Q: Which surface does the binder cover? The target is an archaeal HEAT repeat domain-containing protein: MGMAIEIYDENNLRDLPEAQRFSMCERIIKNDSDESKRWDAVWLIGELAENRDPEDPMFIKSADLMEWVLKNDDNGVVKHEACYQIAGRNMRSKIPALVESALNDKSILTKHEAIESLGLMRAFDAIDLIRDAEIDPSIDVRETARFVIKRLQRLQNQGEYKPAEIL

The starting design is a 76-residue minibinder: MATEFFVDHLKFLIKILKSFEKKGNKSAAKKAYRKLRKHLLFQLEFAIEEGDIEEVPAIIEALPELEEIYEAIISK

The predicted pose of the binder on its target:
């Protein structure tokens, strides 16, 4: 590299071509000690996955990186962002990773967000898989699980979308 | 008004945002606020589409509360 580029701000990262943007974000996610920078990088990986076909290589490797975050980052805020991005980009291959976080993560924040994310992405098959969250030691996790299981059961029973019946 | 779940959710968002007050980094606090606001807007869109009538007013009330906390941080 003939020139050092300072890429500490998420706007500067957005100006990079997609392949370079992914590479720099992955480097930050895996190596940077600053959780605020890791949070920004996780957010930008989610943007790279936006509006892509699930079979798109960029979508697949973005989803794999979200799973890597859940398995390897020790910061609850960075992990909660990975959960949010899995739901927001509908990364359905990572529903098992969300279930694992919902039940077993050390961070109450991450457990909360993993359960919420399963609800937001309509992960109906997760209902029975997250039952143990209803008896979690944390009341916050138990309340999240109760709400999300109830929401998923309701949505599962609706069948087709009917906007005129809402309200 | 707000369900117990949503009251707890807002508490998490406030806790995250307040953690940047102690770091003294206003740029990081601004970025955190923008992301947390988008999280709330995503939840609002979901609640409207799925007919979660109880959650819509709670999410709408949470937006100015999160903003007040953010503005207190950056005005320091």
């Amino acid at each position: 590299m003939g020139m050092a580029i300072e890429i500490y701000d998420e706007n500067n990262l957005r100006d990079l071509p997609e392949a370079q943007r992914f590479s720099m974000c992955e480097r930050i996610i895996k190596n940077d000690s600053d959780e605020s920078k890791r949070w920004d990088a996780v957010w930008l990986i989610g943007e790279l996955a936006e509006n892509r076909d699930p079979e798109d290589p960029m979508f697949i490797k973005s989803a794999d990186l979200m799973e890597w975050v859940l398995k390897n980052d020790d910061n609850g805020v960075v992990k909660h962002e990975a959960c949010y991005q899995i739901a927001g980009r509908n990364m359905r291959s990572k529903i098992p990773a969300l279930v694992e976080s919902a039940l077993n993560d050390k961070s109450i924040l991450t457990k909360h967000e993993a359960i919420e994310s399963l609800g937001l992405m309509r992960a109906f098959d997760a209902i029975d898989l997250i039952r143990d969250a209803e008896i979690d030691p944390s009341i916050d996790v138990r309340e999240t699980a109760r709400f999300v299981i109830k929401r998923l059961q309701r949505l599962q029973n609706q069948g087709e979308y009917k906007p005129a019946e809402i309200l | 008004m707000a369900t117990e779940f949503f009251v707890d959710h807002l508490k998490f968002l406030i806790k995250i945002l307040k953690s940047f007050e102690k770091k003294g980094n206003k740029s990081a606090a601004k970025k955190a606020y923008r992301k947390l606001r988008k999280h709330l807007l995503f939840q609002l869109e979901f609640a409207i589409e799925e007919g979660d009538i109880e959650e819509v007013p709670a999410i709408i009330e949470a937006l100015p509360e999160l903003e007040e906390i953010y503005e207190a941080i950056i005005s320091k």

A: A largely helical face, running from the target's Trp39 and Trp43, past Tyr84 and His112, to Phe147 and a cluster of arginines, with many acidic residues along the way. The binder's first two helices make most of the contacts. All structures and binding effects here are computed, not measured. Each step changes the binder and is compared with the reference, the best design so far.

Q: What happens to binding with Phe20Lys, Lys31Tyr and Glu55Asp?

A: Predicted binding drops sharply, and no reliable pose emerges. In the reference, Phe20 rests on target Trp39, Lys31 forms a salt bridge with target Asp40, and Glu55 lies against target Phe147. Losing an aromatic contact and a charge pair could both hurt.

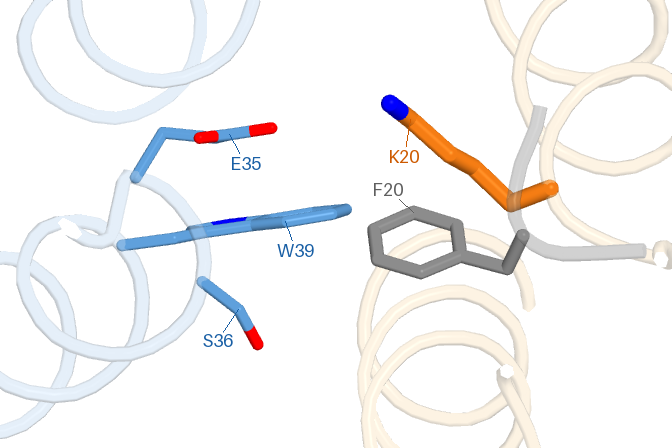
Phe20Lys overlaid on the earlier pose near target Glu35, Ser36 and Trp39, with the old side chain gray, the new one orange and target residues blue. Throughout, dashed lines are the polar contacts of just the one model drawn; the description keeps to bonds found in a majority of the models.

Q: Where does Phe5Ser with Glu49Trp land relative to the reference?

A: Far below it in the predictions, with placement uncertain. Phe5, in the first helix, sits against target His112, Glu116, Thr144 and Phe147, a patch serine is probably too small to cover. Glu49 only grazes the target, but a bulky tryptophan there may contribute too.

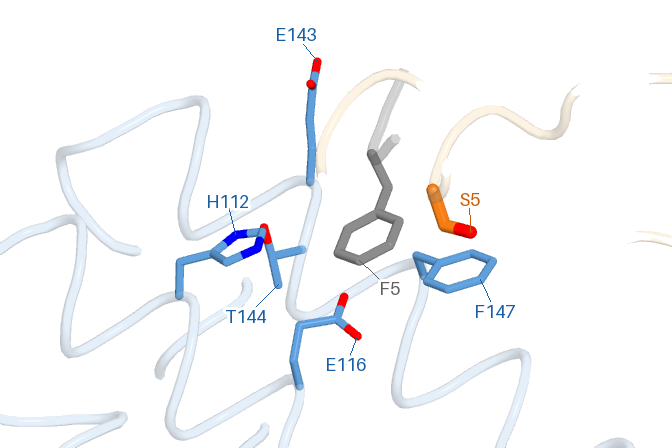
Phe5Ser beside target His112, Glu116, Thr144 and Phe147.

Q: Good or bad for binding: Lys38Trp and Glu55Ile?

A: Very bad, as modelled, leaving no trustworthy pose. Lys38, in the second helix, lies along target Trp43 and has a backbone hydrogen bond to target Tyr84. A rigid ring may not fit where that flexible chain does, though the third helix's contact with target Phe147 is also at stake.

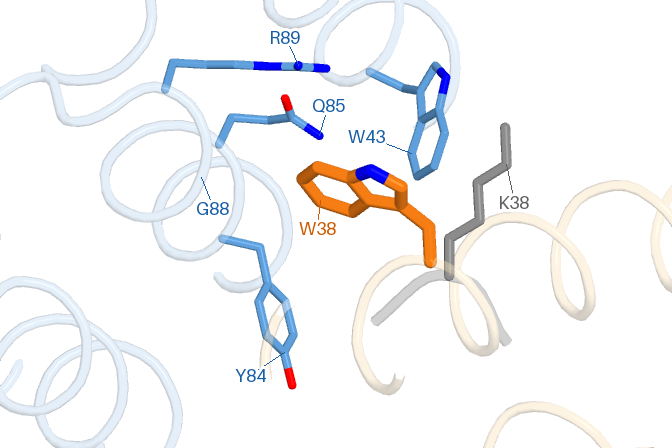
Lys38Trp near target Trp43, Tyr84 and Arg89.

Q: How does binding respond to Lys35Arg with Glu55Asp?

A: It is predicted to fall steeply. Lys35 lies against target Trp39 and Trp43 and pairs with target Asp40. Both substitutions keep their charge, so shape or reach may matter, but without a dependable pose the loss is unexplained.

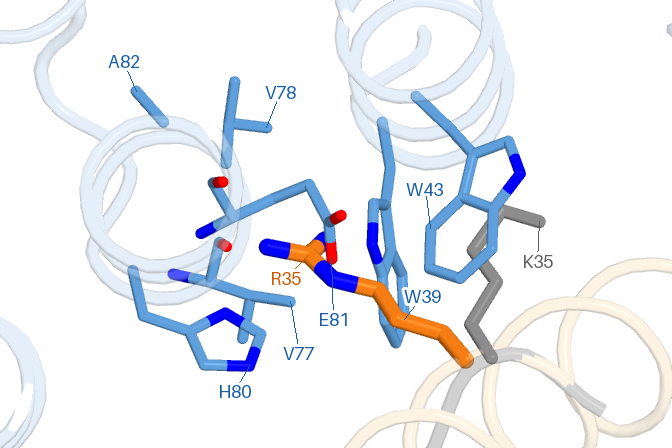
Lys35Arg laid onto the earlier pose, near target Trp39, Trp43 and Glu81.

Q: Where does Lys35Asp plus Glu50Gln stand?

A: Far below the reference, by computation, with no settled pose. Aspartate would bring a negative charge to target Asp40, while glutamine removes the charge that pairs Glu50 with target Arg122. Either could be costly.

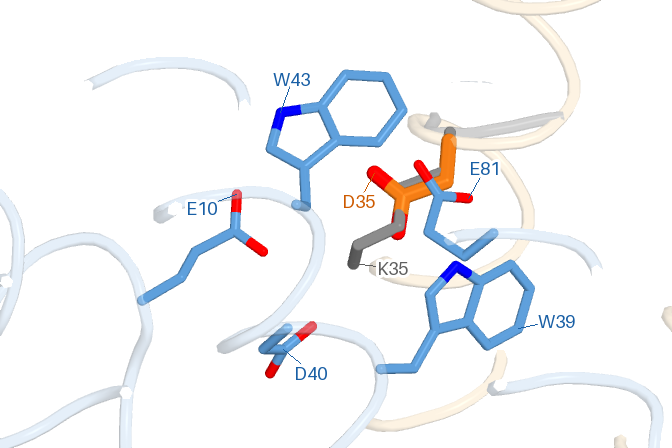
Lys35Asp superimposed on the earlier pose, near target Trp39, Asp40 and Trp43.

Q: Are Phe20Val and Asp52Tyr good or bad?

A: Very bad in the prediction, which cannot place the binder with confidence. Valine offers target Trp39 less surface, and tyrosine cannot keep the salt bridges from the loop residue Asp52 to target Arg151 and Arg154.

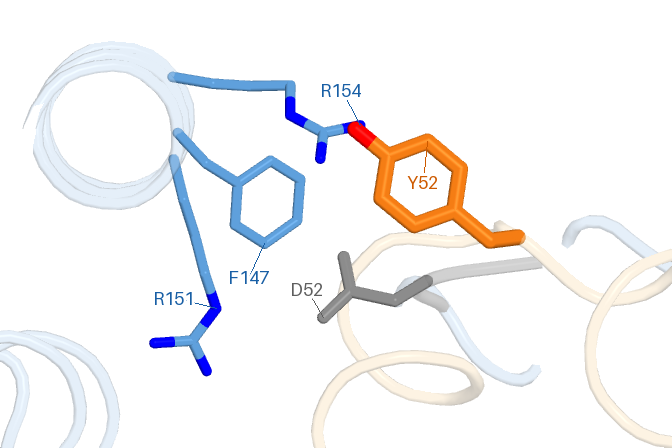
Asp52Tyr beside target Phe147, Arg151 and Arg154.

Q: What do Phe5Asp, Phe12Lys and Ile16Phe do to binding?

A: Computed binding decreases greatly, and the pose is unresolved. All three lie along the first helix's contact face. Phe12 meets target Ile108, Leu109, His112 and Asp140, while Ile16 nestles among target Trp39, Val77, His80 and Leu109. Two new charges and extra bulk plausibly spoil this hydrophobic stripe.

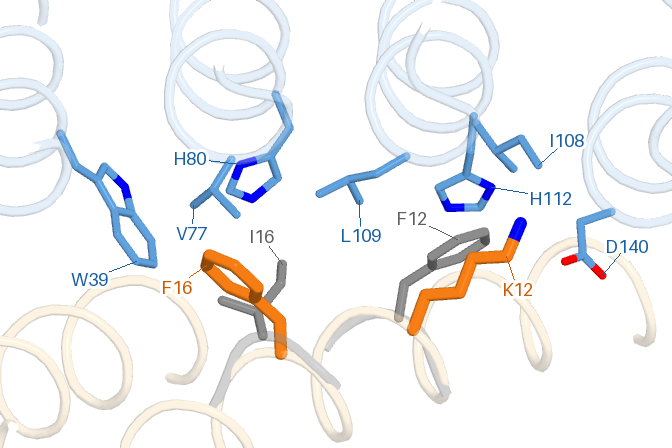
Ile16Phe and Phe12Lys laid onto the earlier pose, near target Trp39, Val77, Leu109 and His112.

Q: Where does the variant with Asp8Thr, Phe46Ile and Glu50Asp land?

A: Above the reference in predicted binding, so it takes over with all three substitutions. Asp8 sat near the like charges of target Asp140 and Glu143; threonine rests on the first and hydrogen-bonds to the second, and binder Lys11 now pairs with Asp140. Ile46 keeps target Leu120 but leaves target Arg151, which gains a salt bridge from Asp50 alongside the existing one to target Arg122. Binder Glu55 loses target Phe147. Better charge matching is a likely reason, though no substitution is isolated.

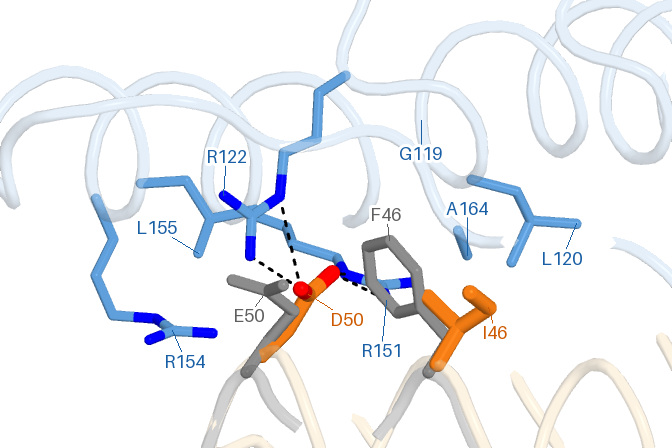
Glu50Asp and Phe46Ile near target Leu120, Arg122, Arg151 and Arg154.

Q: Good or bad: Phe5Tyr with Asp50Gly?

A: Bad, the predictions say. Tyr5 keeps phenylalanine's contacts and hydrogen-bonds to target Glu116, while binder His9 loses its bond to that residue. Gly50 gives up the salt bridges to target Arg122 and Arg151 and its hold on target Arg154 and Leu155, which looks the greater cost.

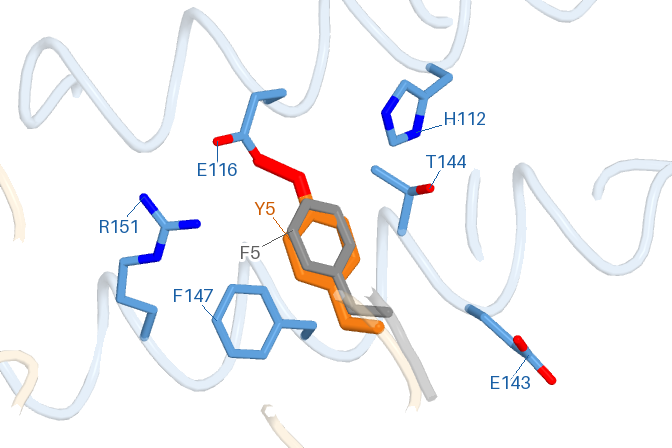
Phe5Tyr among target His112, Glu116, Thr144 and Phe147.

Q: What happens with Lys35Arg and His39Arg?

A: Modelled binding decreases sharply. Arg35 keeps lysine's salt bridges to target Glu10 and Asp40. Arg39 trades histidine's hydrogen bond with target Glu81 for salt bridges to Glu81 and Glu113, but loses contact with target Trp43. Binder Ile16 and Leu36 also come away from target Trp39. The added charge pairs apparently cannot make up for looser packing around the tryptophans.

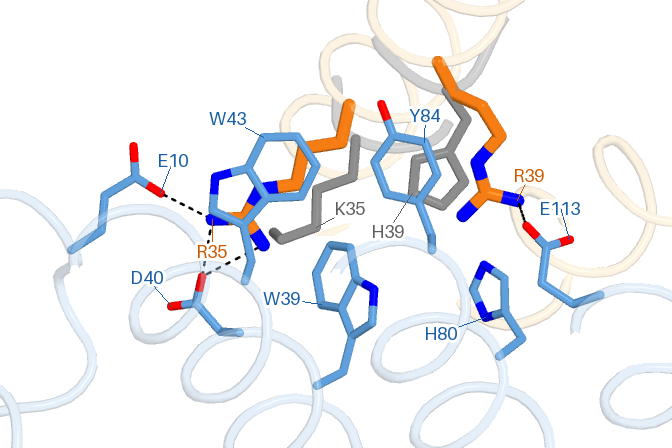
Lys35Arg and His39Arg near target Trp39, Asp40, Trp43 and Glu113.

Q: How does Phe5Leu with Glu45Lys compare with the reference?

A: About on par, as computed, so neither is kept. Of phenylalanine's partners, Leu5 retains only target Phe147, and binder His9 loses its bond to target Glu116. Position 45 makes no lasting contact either way. Position 5 seems able to manage without a ring.

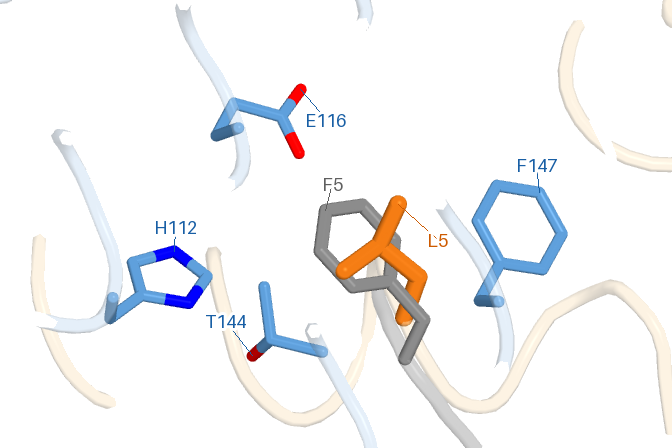
Phe5Leu beside target His112, Glu116, Thr144 and Phe147.

Q: Do Thr8Lys and Phe12Ile help or hurt?

A: They are predicted to hurt. Lys8 pairs with target Asp140 and Glu143, but binder Lys11 loses its bridge to Asp140. Ile12 keeps only target His112, letting go of Ile108, Leu109 and Asp140. The lost packing probably outweighs the new charge pairs.

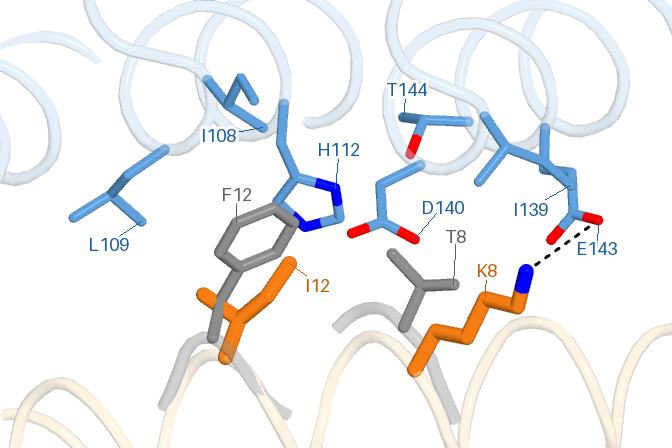
Thr8Lys and Phe12Ile near target Ile108, Leu109, Asp140 and Glu143.

Q: What becomes of binding with Phe5Tyr and Lys31Arg?

A: Predicted binding stays about put, and the reference stands. Tyr5 again takes over the hydrogen bond to target Glu116 from binder His9. Arg31 keeps the bridge to target Asp40 and also touches target Glu10, while small packing gains and losses appear nearby. Since tyrosine is tolerated here, Asp50Gly is the likelier cause of the earlier drop.

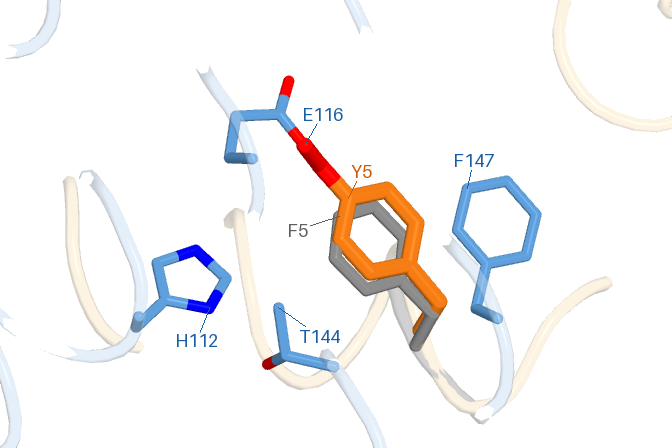
Phe5Tyr next to target His112, Glu116, Thr144 and Phe147.

Q: Where do Glu4Pro and Gln43Glu put the design?

A: Above the reference in the predictions, and both carry forward. Glu4 only brushed target Glu143, whereas proline sits against it, removes a negative charge and may suit the start of a helix. Binder Thr8 shifts its hydrogen bond to target Asp140, and Glu55 regains target Phe147. Glu43 stays on target Leu120 but exchanges a hydrogen bond with target Glu116 for like charges at Glu113 and Glu116. That looks unfavorable, so the contacts explain the gain only partly.

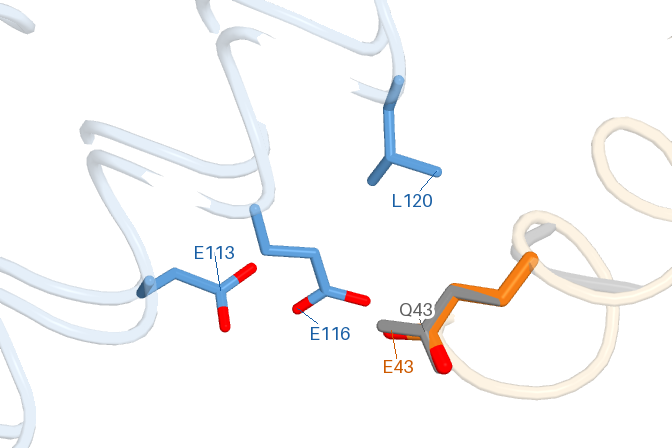
Gln43Glu near target Glu113, Glu116 and Leu120.

Q: Good or bad for binding: Gly51Ala, Asp52Asn and Glu55Phe?

A: Bad, as modelled. Ala51, like glycine, only skims the target. Asn52 loses the salt bridges to target Arg151 and Arg154, and Phe55 fails to keep glutamate's contact with target Phe147. Asparagine is close to aspartate in size, so the missing charge is a reasonable suspect.

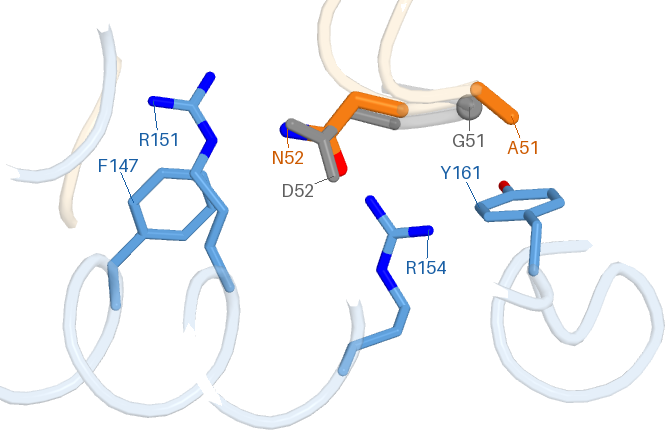
Asp52Asn and Gly51Ala near target Phe147, Arg151, Arg154 and Tyr161.

Q: What happens to binding with Phe5Ile, Lys35Trp and His39Val?

A: It is expected to decrease greatly, with no convincing pose. Tryptophan cannot pair with target Asp40 as Lys35 does. Valine cannot replace His39's hydrogen bond to target Glu81 and may leave a gap by target Trp43, His80 and Tyr84. The share due to Ile5 is unknown.

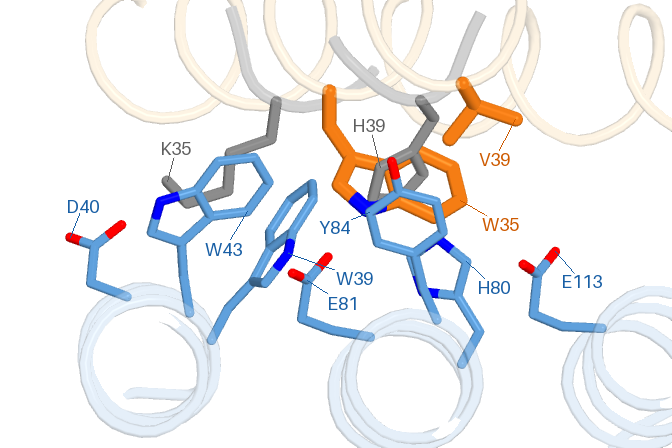
Lys35Trp and His39Val near target Trp39, Asp40, Trp43 and Glu81.

Q: Which design comes out best?

A: The one carrying Glu4Pro, Asp8Thr, Gln43Glu, Phe46Ile and Glu50Asp. It is predicted to bind far better than the start, with a confidently modelled interface. Its sequence is: MATPFFVTHLKFLIKILKSFEKKGNKSAAKKAYRKLRKHLLFELEIAIEDGDIEEVPAIIEALPELEEIYEAIISK

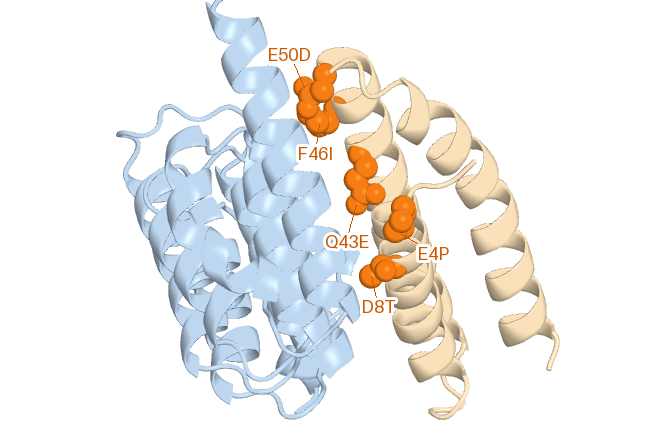
The final complex, with the target pale blue, the binder pale orange and side chains that differ from the start as orange spheres.

Q: What does this target want from a binder?

A: The predictions favor a hydrophobic stripe with matched charges around it, though every step combines substitutions, so single-position preferences are inferences. On the binder's first helix, they favor Phe12 against target Ile108 and Leu109, and Ile16 and Phe20 against target Trp39. Position 5, facing target Phe147, appears to accept phenylalanine, tyrosine or leucine, while variants with serine, aspartate or isoleucine fare badly. Uncharged Pro4 and Thr8 suit target Asp140 and Glu143.

On the second helix, they favor Lys35, Lys38 and His39 around the target's tryptophans, and a positive charge at 31 for target Asp40. Every variant replacing Lys35 is predicted to be far weaker, even with arginine. Further along, Phe42 and Ile46 cover target Leu120, and acidic Asp50 and Asp52 meet target Arg122, Arg151 and Arg154. The predictions argue against neutralizing those two acids, putting charges into the stripe, or trading close packing for extra salt bridges.